The target was the ricin B-type lectin domain of probable alpha-galactosidase A from Aspergillus terreus.

Target sequence: RVDAVSTGIVFNTASGNCLTGDAAGVGFAPCTGGEKQIWQVRGSELRPLSLLGECLTADGTRLSLRPCAGDEAQMWSYHISGNLKSGHEGGCLTEGHGVASCGWELNSQVFGLPSGVRVSG

Starting nanobody, numbered sequentially along its chain: ELQLVESGGGLVQAGGSLTVSCAASGDTSGLILWGWSRQAPGKERELVAEINSGGSINYADTVKGRFTISRDNAKNTLYLQMNSLKPEDTAMYYCAAQTRRRGIPTLHWGQGTQVTVSG

Modelled complex:
């Protein structure tokens, strides 16, 4: 396995806001360059630099950070349309709502990820 | 940059037909998705038809068999031909497109054109 880990911001291309995570939770905020907004993309996992033992997790329609356990709720697929699709039940990362039905035309679901991240689709 | 302008909306009787158009101007490079979405008052926006860069077409179940999407590459124009219109098709129809340049996807929207179907 190649050992490349892509590190950088995850940002909504319409709003310009950055995915932000710490011990208090996960959501979107204006981009500041701080470590709460720097993510390590390791295969299908997104881990915030502030909490590297934790993985972005689809918990129903909500987002959380939970210890990385390799389950489908912690697997994310980045699509050519900019959608970030959960491996569990197929919803997409959604600014302002956590996880919702996917749509390439939805401003809340189109993201830029660090270069080197595998793009499906 | 890429601009999208819709036209062709109007008032039509149930059972009638109407074609709406979306003209693209500016930089059309990197276009990966082009389609039509609609929003009725008080309802969520619904993607009704799309064409990808490879020419594959998809429709929402609510319009399959009645609506036809097409594009004219010489005119940089996307069309939605709507037949057998129902009052439930009344909505603002928006043209949407995605470009992907240097790994960054960008979503573009037009201002919309109103389609009203009277019973």
């Amino acid at each position: 396995r190649v050992d490349a880990v892509s590190t950088g911001i995850v940002f909504n291309t319409a709003s310009g806001n950055c995915l932000t995570g710490d011990a208090a939770g996960v959501g979107f905020a204006p981009c500041t360059g701080g470590e709460k907004q720097i993510w390590q993309v390791r295969g299908s996992e997104l881990r915030p630099l502030s909490l590297l033992g934790e993985c972005l997790t689809a918990d129903g329609t909500r987002l959380s950070l939970r210890p990385c356990a390799g389950d489908e709720a912690q697997m994310w697929s980045y699509h050519i349309s900019g959608n970030l699709k959960s491996g569990h039940e197929g919803g997409c990362l959604t600014e302002g709502h956590g996880v919702a039905s996917c749509g390439w035309e939805l401003n809340s679901q189109v993201f830029g990820l660090p270069s080197g991240v595998r793009v499906s689709g | 940059e890429l601009q999208l302008v819709e036209s062709g909306g109007g008032l039509v009787q149930a059972g009638g037909s109407l074609t709406v158009s979306c003209a693209a101007s500016g930089d059309t490079s990197g276009l990966i998705l082009w389609g039509w979405s609609r929003q009725a008052p008080g309802k969520e926006r619904e993607l009704v038809a799309e064409i990808n860069s490879g020419g594959s077409i998809n429709y929402a179940d609510t319009v399959k068999g009645r609506f036809t999407i097409s594009r004219d590459n010489a005119k940089n124009t996307l069309y939605l031909q709507m037949n057998s219109l129902k009052p439930e098709d009344t909505a603002m129809y928006y043209c949407a497109a995605q470009t992907r340049r240097r790994g960054i996807p960008t979503l573009h929207w037009g201002q919309g054109t109103q389609v009203t179907v009277s019973g």

All structures and binding effects described here were inferred by computation, not observed in experiments.

## Trial 1: L33Y

In the binder's CDR1, L33 rested against target W104 and was replaced with tyrosine. The variant was inferior to the starting design by the score and was dropped. The nanobody settled in a different pose, with Y33 against target L52 and G53, so the result said little about how tyrosine would suit the original site.

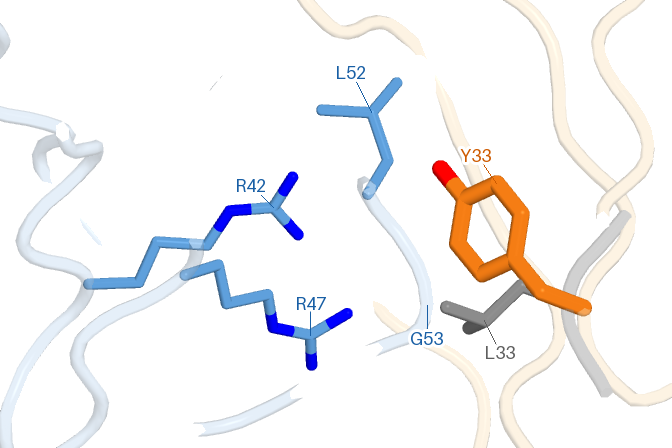
L33Y near target R42, R47, L52 and G53, with the binders superimposed, the old side chain gray, the new one orange and target residues blue. Throughout, dashed lines are the polar contacts of just the one model drawn; the text counts only contacts that most of the models share.

## Trial 2: E50W/Q98N

E50 in CDR2 touched target W104 and hydrogen-bonded to it. Q98 in CDR3 lay against target S81 and W104, bonding to their backbone. Replacing both gave a predicted gain, and E50W/Q98N became the current lead. W50 kept the packing without the hydrogen bond, while the shorter N98 retained the contacts of glutamine. A broad aromatic surface may have suited the target tryptophan, but neither replacement could be credited alone.

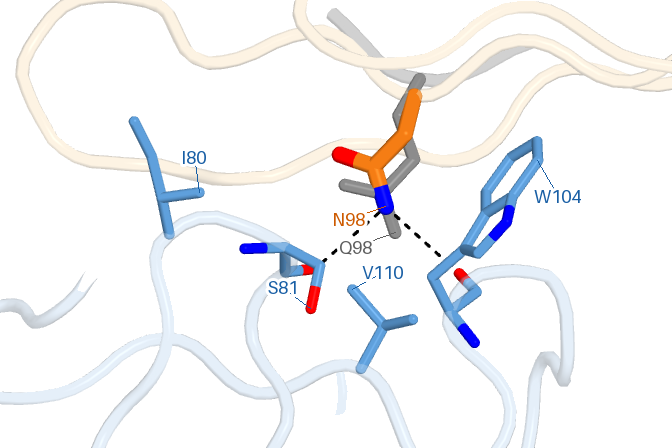
Q98N beside target I80, S81, W104 and V110.

## Trial 3: L33Y

L33Y was tried again in the current lead, where the leucine touched target S81 and W104. The variant was slightly superior by the score and was carried forward. Y33 met the same two residues, although binder P105 lost contact with target S81. The contrast with trial 1 suggested that the effect of a replacement depended on the surrounding binder residues.

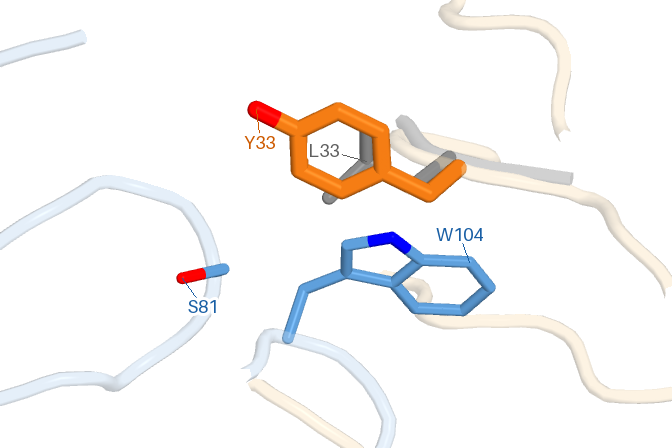
L33Y beside target S81 and W104.

## Trial 4: Y33I

Y33, lying against target S81 and W104, was changed to isoleucine. The score was essentially unchanged, and the current lead kept tyrosine. I33 touched only W104, while binder P105 regained its contact with S81. An aromatic ring was apparently unnecessary here, since a branched aliphatic side chain could also cover part of the tryptophan.

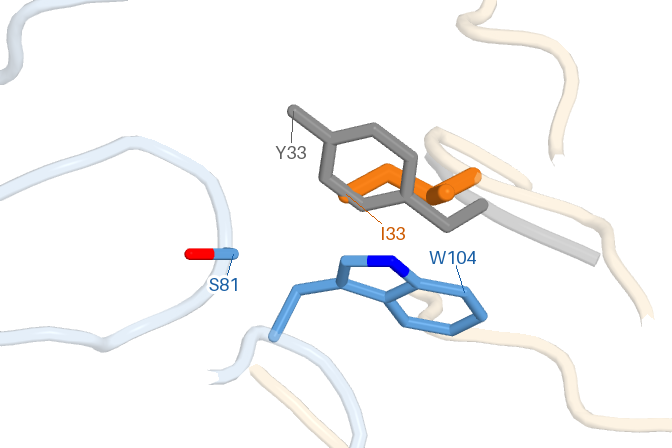
Y33I beside target S81 and W104.

## Trial 5: G35W/A97Y

Two small binder residues that only grazed target W104, G35 in CDR1 and A97 in CDR3, were replaced with large aromatics. A large predicted loss followed, and the pair was discarded. The nanobody could no longer be placed reliably on the target. One or both rings may have lacked room, though there were no dependable contacts to confirm this.

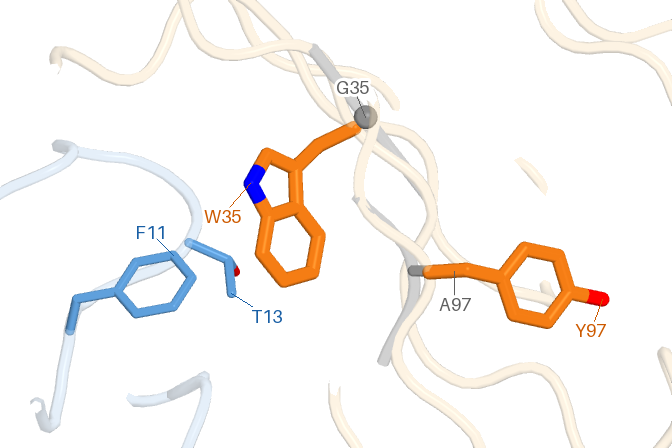
G35W/A97Y on superimposed binders, with target F11 and T13.

## Trial 6: Y33V/G35I/N98H

This trial altered three binder positions around target W104. G35 brushed it, Y33 touched both it and target S81, and N98 bonded to the backbone of both. By the score, the combination was far inferior to the current lead, and no credible binding mode emerged. As in trial 5, a bulky residue had replaced G35, which hinted at crowding without isolating it as the cause.

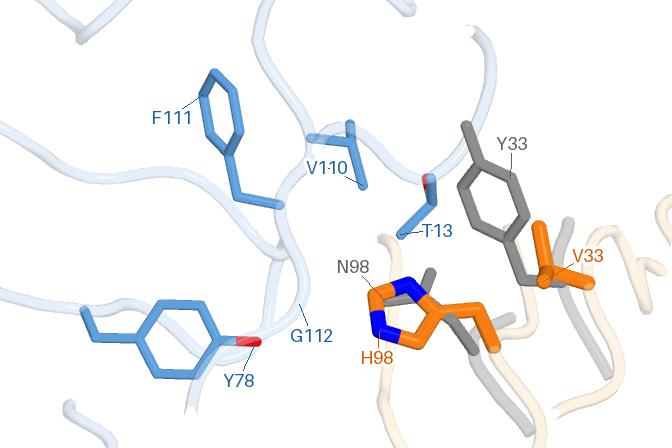
N98H and Y33V on superimposed binders, with target T13, Y78, V110, F111 and G112.

## Trial 7: Y33F/W34D/R100H

In CDR1, Y33 contacted target S81 and W104, whereas W34 scarcely reached W104. In CDR3, R100 lay along target Y78, I80 and V119, hydrogen-bonding to Y78 and the I80 backbone. Replacing all three caused a large predicted loss and left the pose uncertain. Histidine may have lacked the reach of arginine, or aspartate may have disturbed the fold at a position that usually faces the nanobody core.

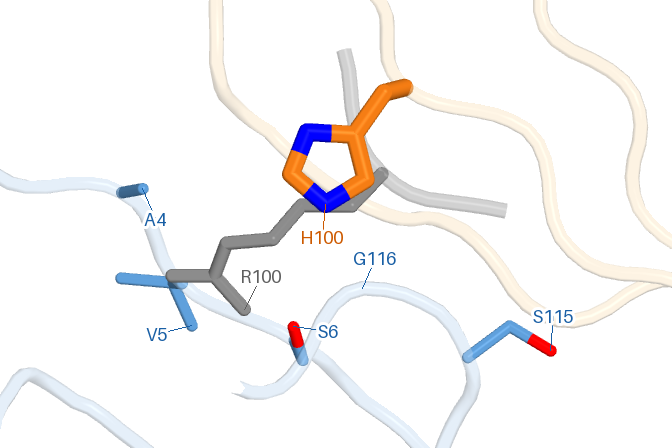
R100H on superimposed binders, with target A4, V5, S6, S115 and G116.

## Trial 8: W50L

Binder W50, which leaned on target W104, was reduced to leucine. This single replacement was far inferior by the score and was not kept. L50 still touched W104, but binder N98 lost its packing and backbone bond there, and framework L47 parted from target E105. Hydrophobicity alone was evidently insufficient at position 50, perhaps because leucine offered neither a broad ring nor a hydrogen bond to hold W104 in place.

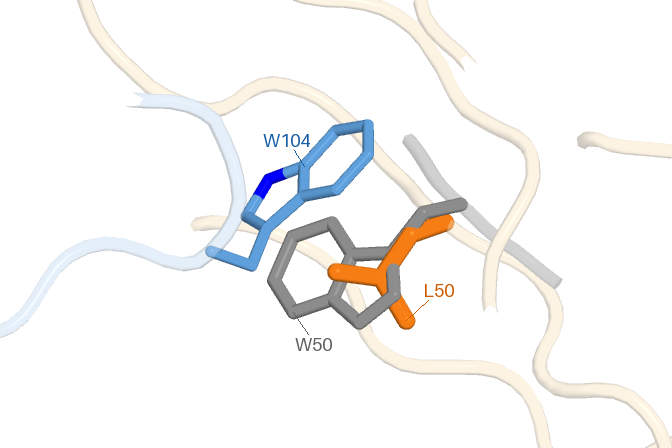
W50L beside target W104.

## Trial 9: W50E/N98L/T106I

Binder W50, against target W104, was returned to glutamate. N98, bonded to the backbone of target S81 and W104, became leucine, and CDR3 residue T106, in marginal contact with target T13 and V110, became isoleucine. The combination was superior by the score and became the current lead.

E50 recovered its hydrogen bond to W104, L98 nestled against S81 and W104 without the backbone bonds, and I106 only skimmed T13. Nonpolar packing at position 98 may have complemented the polar contact at position 50, since a tryptophan offers both a greasy face and a hydrogen-bond donor. The three contributions, however, were not separated.

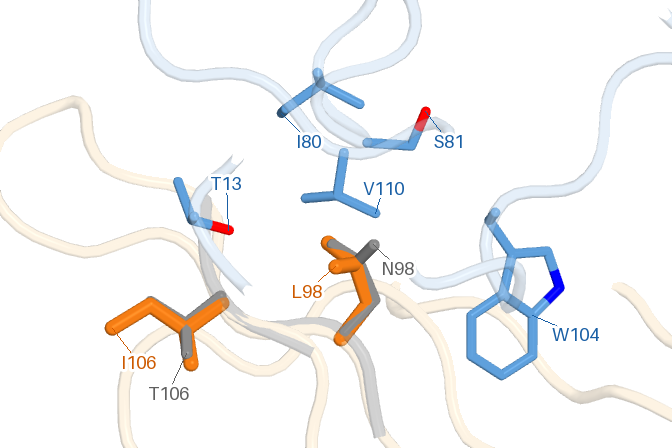
N98L and T106I with target T13, I80, S81, W104 and V110.

## Trial 10: A97L/L98M

Two CDR3 neighbors were replaced: A97, which hardly met target W104, and L98, which sat against target S81 and W104. The result was a large predicted loss. L97 made no lasting target contact, and M98 touched S81 and V110 but missed W104. Binder Y33, L47 and R100 each lost a contact while new ones formed elsewhere, suggesting that the altered side chains had shifted the interface.

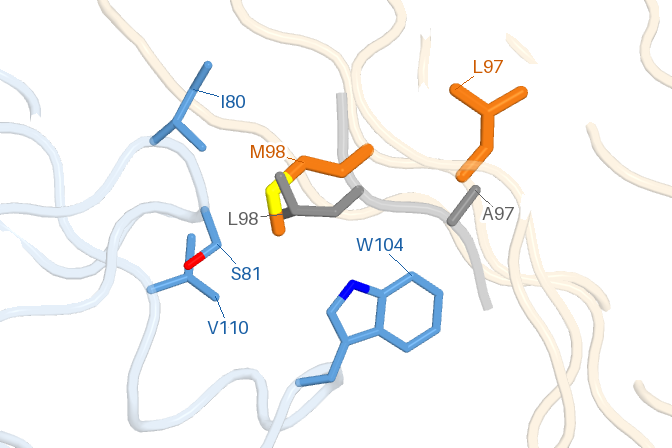
A97L/L98M with target I80, S81, W104 and V110.

## Trial 11: I104M/P105T

Farther along CDR3, I104 lightly touched target F11 and T13. Binder P105 fitted among target T13, G82, V110 and F111, with a hydrogen bond from its backbone to T13. The double replacement proved far inferior by the score, and its position on the target could not be established. Losing the compact, backbone-restraining proline ring was a plausible cause, although methionine may have contributed.

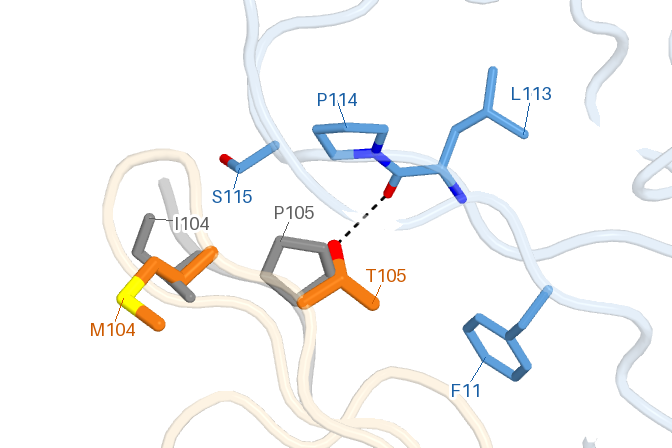
I104M/P105T on superimposed binders, with target F11, L113, P114 and S115.

## Trial 12: N52S/L98Q

N52 in CDR2, which had no consistent target partner, became serine. L98, against target S81 and W104, reverted to glutamine. The pair brought a predicted loss and was set aside. S52 remained unengaged, Q98 restored the backbone bonds to S81 and W104, and binder R100 lost touch with target V119. Extra hydrogen bonds thus did not ensure improvement, possibly because they failed to repay the cost of removing water from an amide.

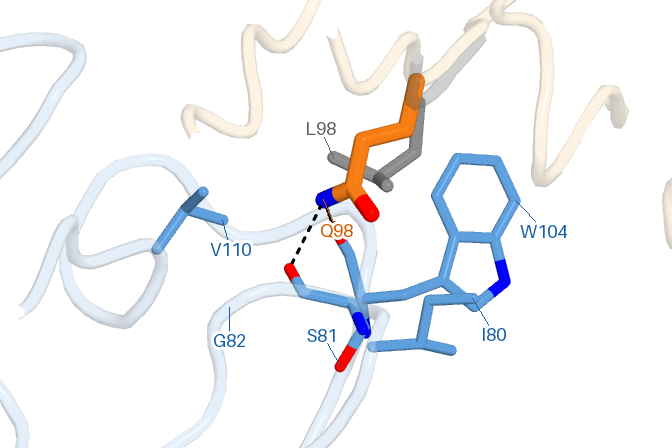
L98Q with target I80, S81, G82, W104 and V110.

## Trial 13: N52S/L98Q/L107A

The same two replacements were combined with truncation of L107, a CDR3 residue that spanned target W104, E105, L106, N107 and V110. This time the predicted loss against the current lead was large. A107 reached only E105, and contacts with target Y78, F111 and V119 were also lost. Comparison with trial 12 implicated the missing leucine bulk, for which a new salt bridge from binder R45 to target E105 apparently could not compensate.

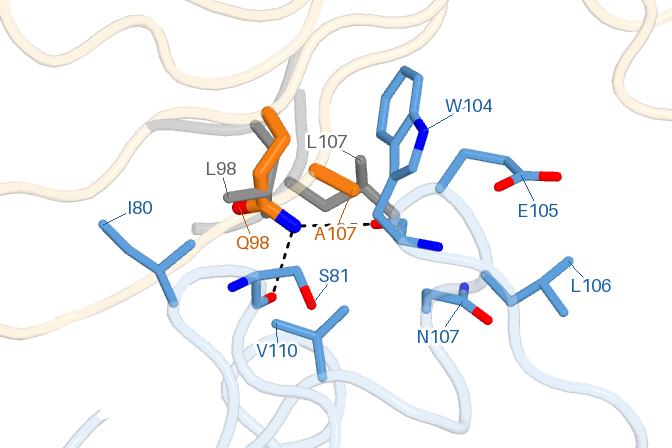
L98Q and L107A with target I80, S81, W104, E105, L106, N107 and V110.

## Trial 14: L107Y

Binder L107, seated against target residues W104 through N107 and V110, was next enlarged to tyrosine. The variant was far inferior by the score. Y107 formed hydrogen bonds to W104 but no longer touched target L106 or N107, and binder Y33 moved from target S81 and W104 to I80. The longer, flatter side chain probably fitted only at the expense of neighboring packing.

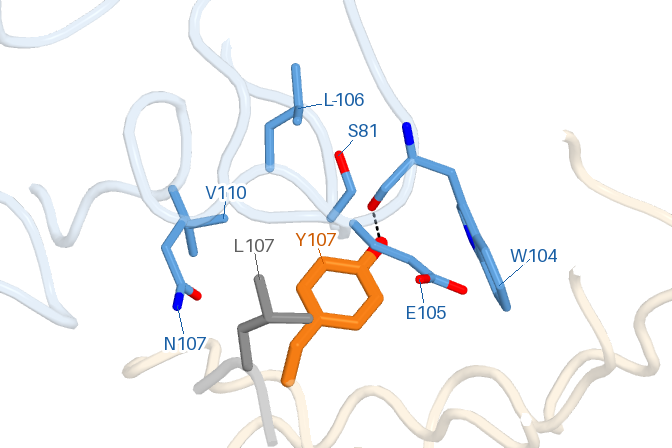
L107Y with target S81, W104, E105, L106, N107 and V110.

## Trial 15: G35Y/L98T

Binder G35, at the fringe of target W104, became tyrosine, while L98, against target S81 and W104, became threonine. A large predicted loss left the current lead in place. Y35 touched target W104 and E105 and bonded to the W104 backbone, but binder T98 and L47 both lacked contact with W104. The ring may have displaced other partners of the tryptophan, although the shorter residue at position 98 could also have been responsible.

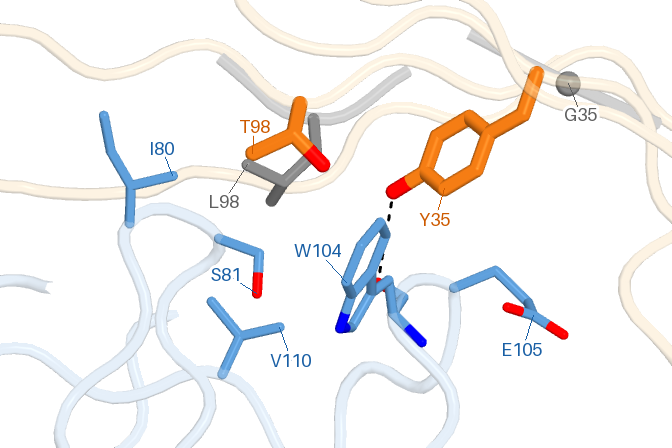
G35Y/L98T with target I80, S81, W104, E105 and V110.

## Trial 16: Y33F/P105L/L107V

Three binder residues were replaced: Y33 beside target S81 and W104, P105 among target T13, G82, V110 and F111, and L107 along the W104 loop. The score placed this variant far below the current lead. F33 preserved the contacts of tyrosine. L105 kept the backbone bond to T13 but packed against V110 alone, and V107 touched only target E105 and N107. Binder R100 also lost target Y78, so the likelier fault lay in the CDR3 replacements.

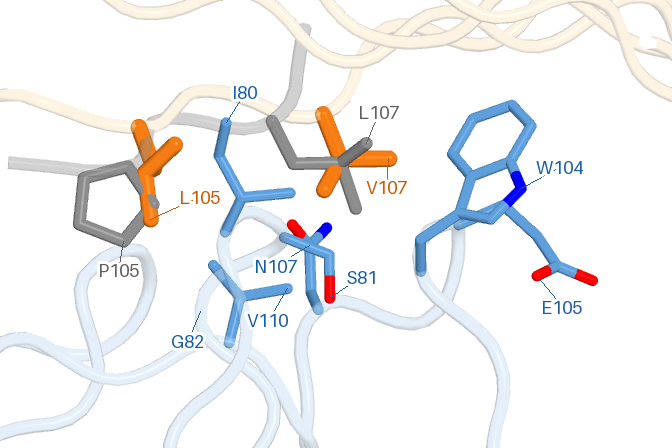
P105L and L107V with target I80, S81, G82, W104, E105, N107 and V110.

## Trial 17: P105R

Binder P105, tucked against target T13, G82, V110 and F111, was changed to arginine on its own. The predicted loss was large, and no reliable pose was found. A long, charged side chain was probably a poor match for this largely nonpolar patch, and removing proline may also have loosened the loop. Its restraint and shape were likewise missing in trials 11 and 16.

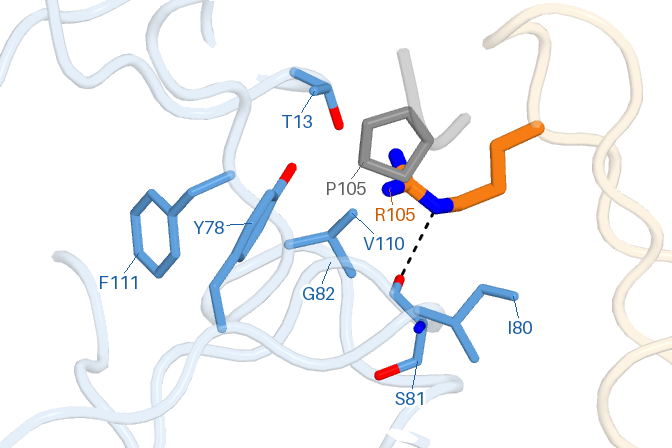
P105R with target T13, Y78, I80, S81, G82, V110 and F111.

## Trial 18: L107P

Proline replaced binder L107, which contacted target W104 through N107 and V110. The variant was inferior by the score and was not retained. P107 kept only the contacts with N107 and V110, while framework W109 gained hydrogen bonds to target N107 and the E105 backbone. These bonds may have softened the loss, but like alanine, valine and tyrosine, proline failed to cover the whole surface that leucine did.

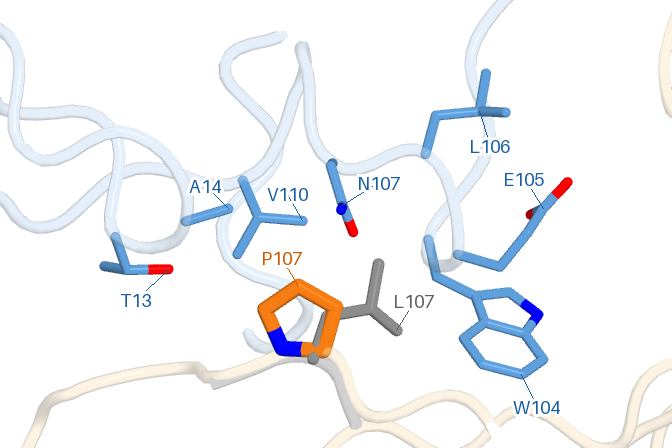
L107P with target T13, A14, W104, E105, L106, N107 and V110.

## The final design

The best design came from trial 9 and was far superior to the start by the score. It carried L33Y/Q98L/T106I, position 50 having returned to its original glutamate.

Final sequence: ELQLVESGGGLVQAGGSLTVSCAASGDTSGLIYWGWSRQAPGKERELVAEINSGGSINYADTVKGRFTISRDNAKNTLYLQMNSLKPEDTAMYYCAALTRRRGIPILHWGQGTQVTVSG

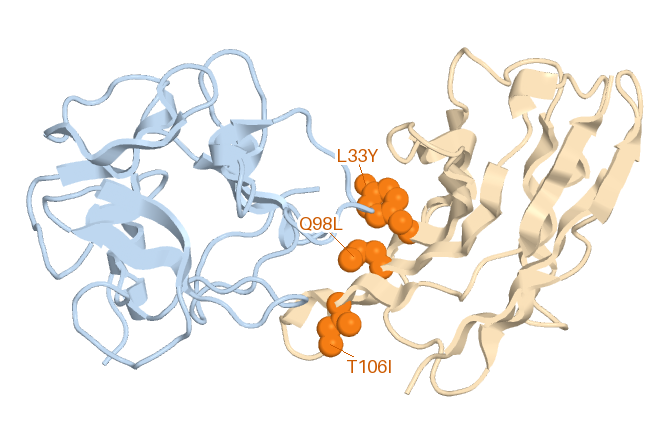
The final complex, with the target pale blue, the binder pale orange and side chains that differ from the start as orange spheres.

The predictions favored a binder that surrounded target W104 with well-fitted, mostly nonpolar side chains: Y33, L47, A96, L98 and L107. Position 33 accepted tyrosine or isoleucine. Position 50 was served by hydrogen-bonding glutamate or broad tryptophan, but poorly by leucine. Leucine appeared preferable at position 98, although it was never tested alone, and the value of I106 remained unresolved.

Around this center, the favored binder used leucine at position 107 to span the target's W104 loop, proline at position 105 against target T13, G82, V110 and F111, and a long arginine at position 100 to bond with target Y78 and I80. Binder I32 and W109, never varied, added packing on target I80 and E105, respectively.

The predictions argued most directly against replacing binder P105 or L107. Evidence from combined replacements also discouraged adding bulk at G35 or A97 and disturbing W34 or R100. New hydrogen bonds and salt bridges were generally a poor trade when they cost the close packing around target W104.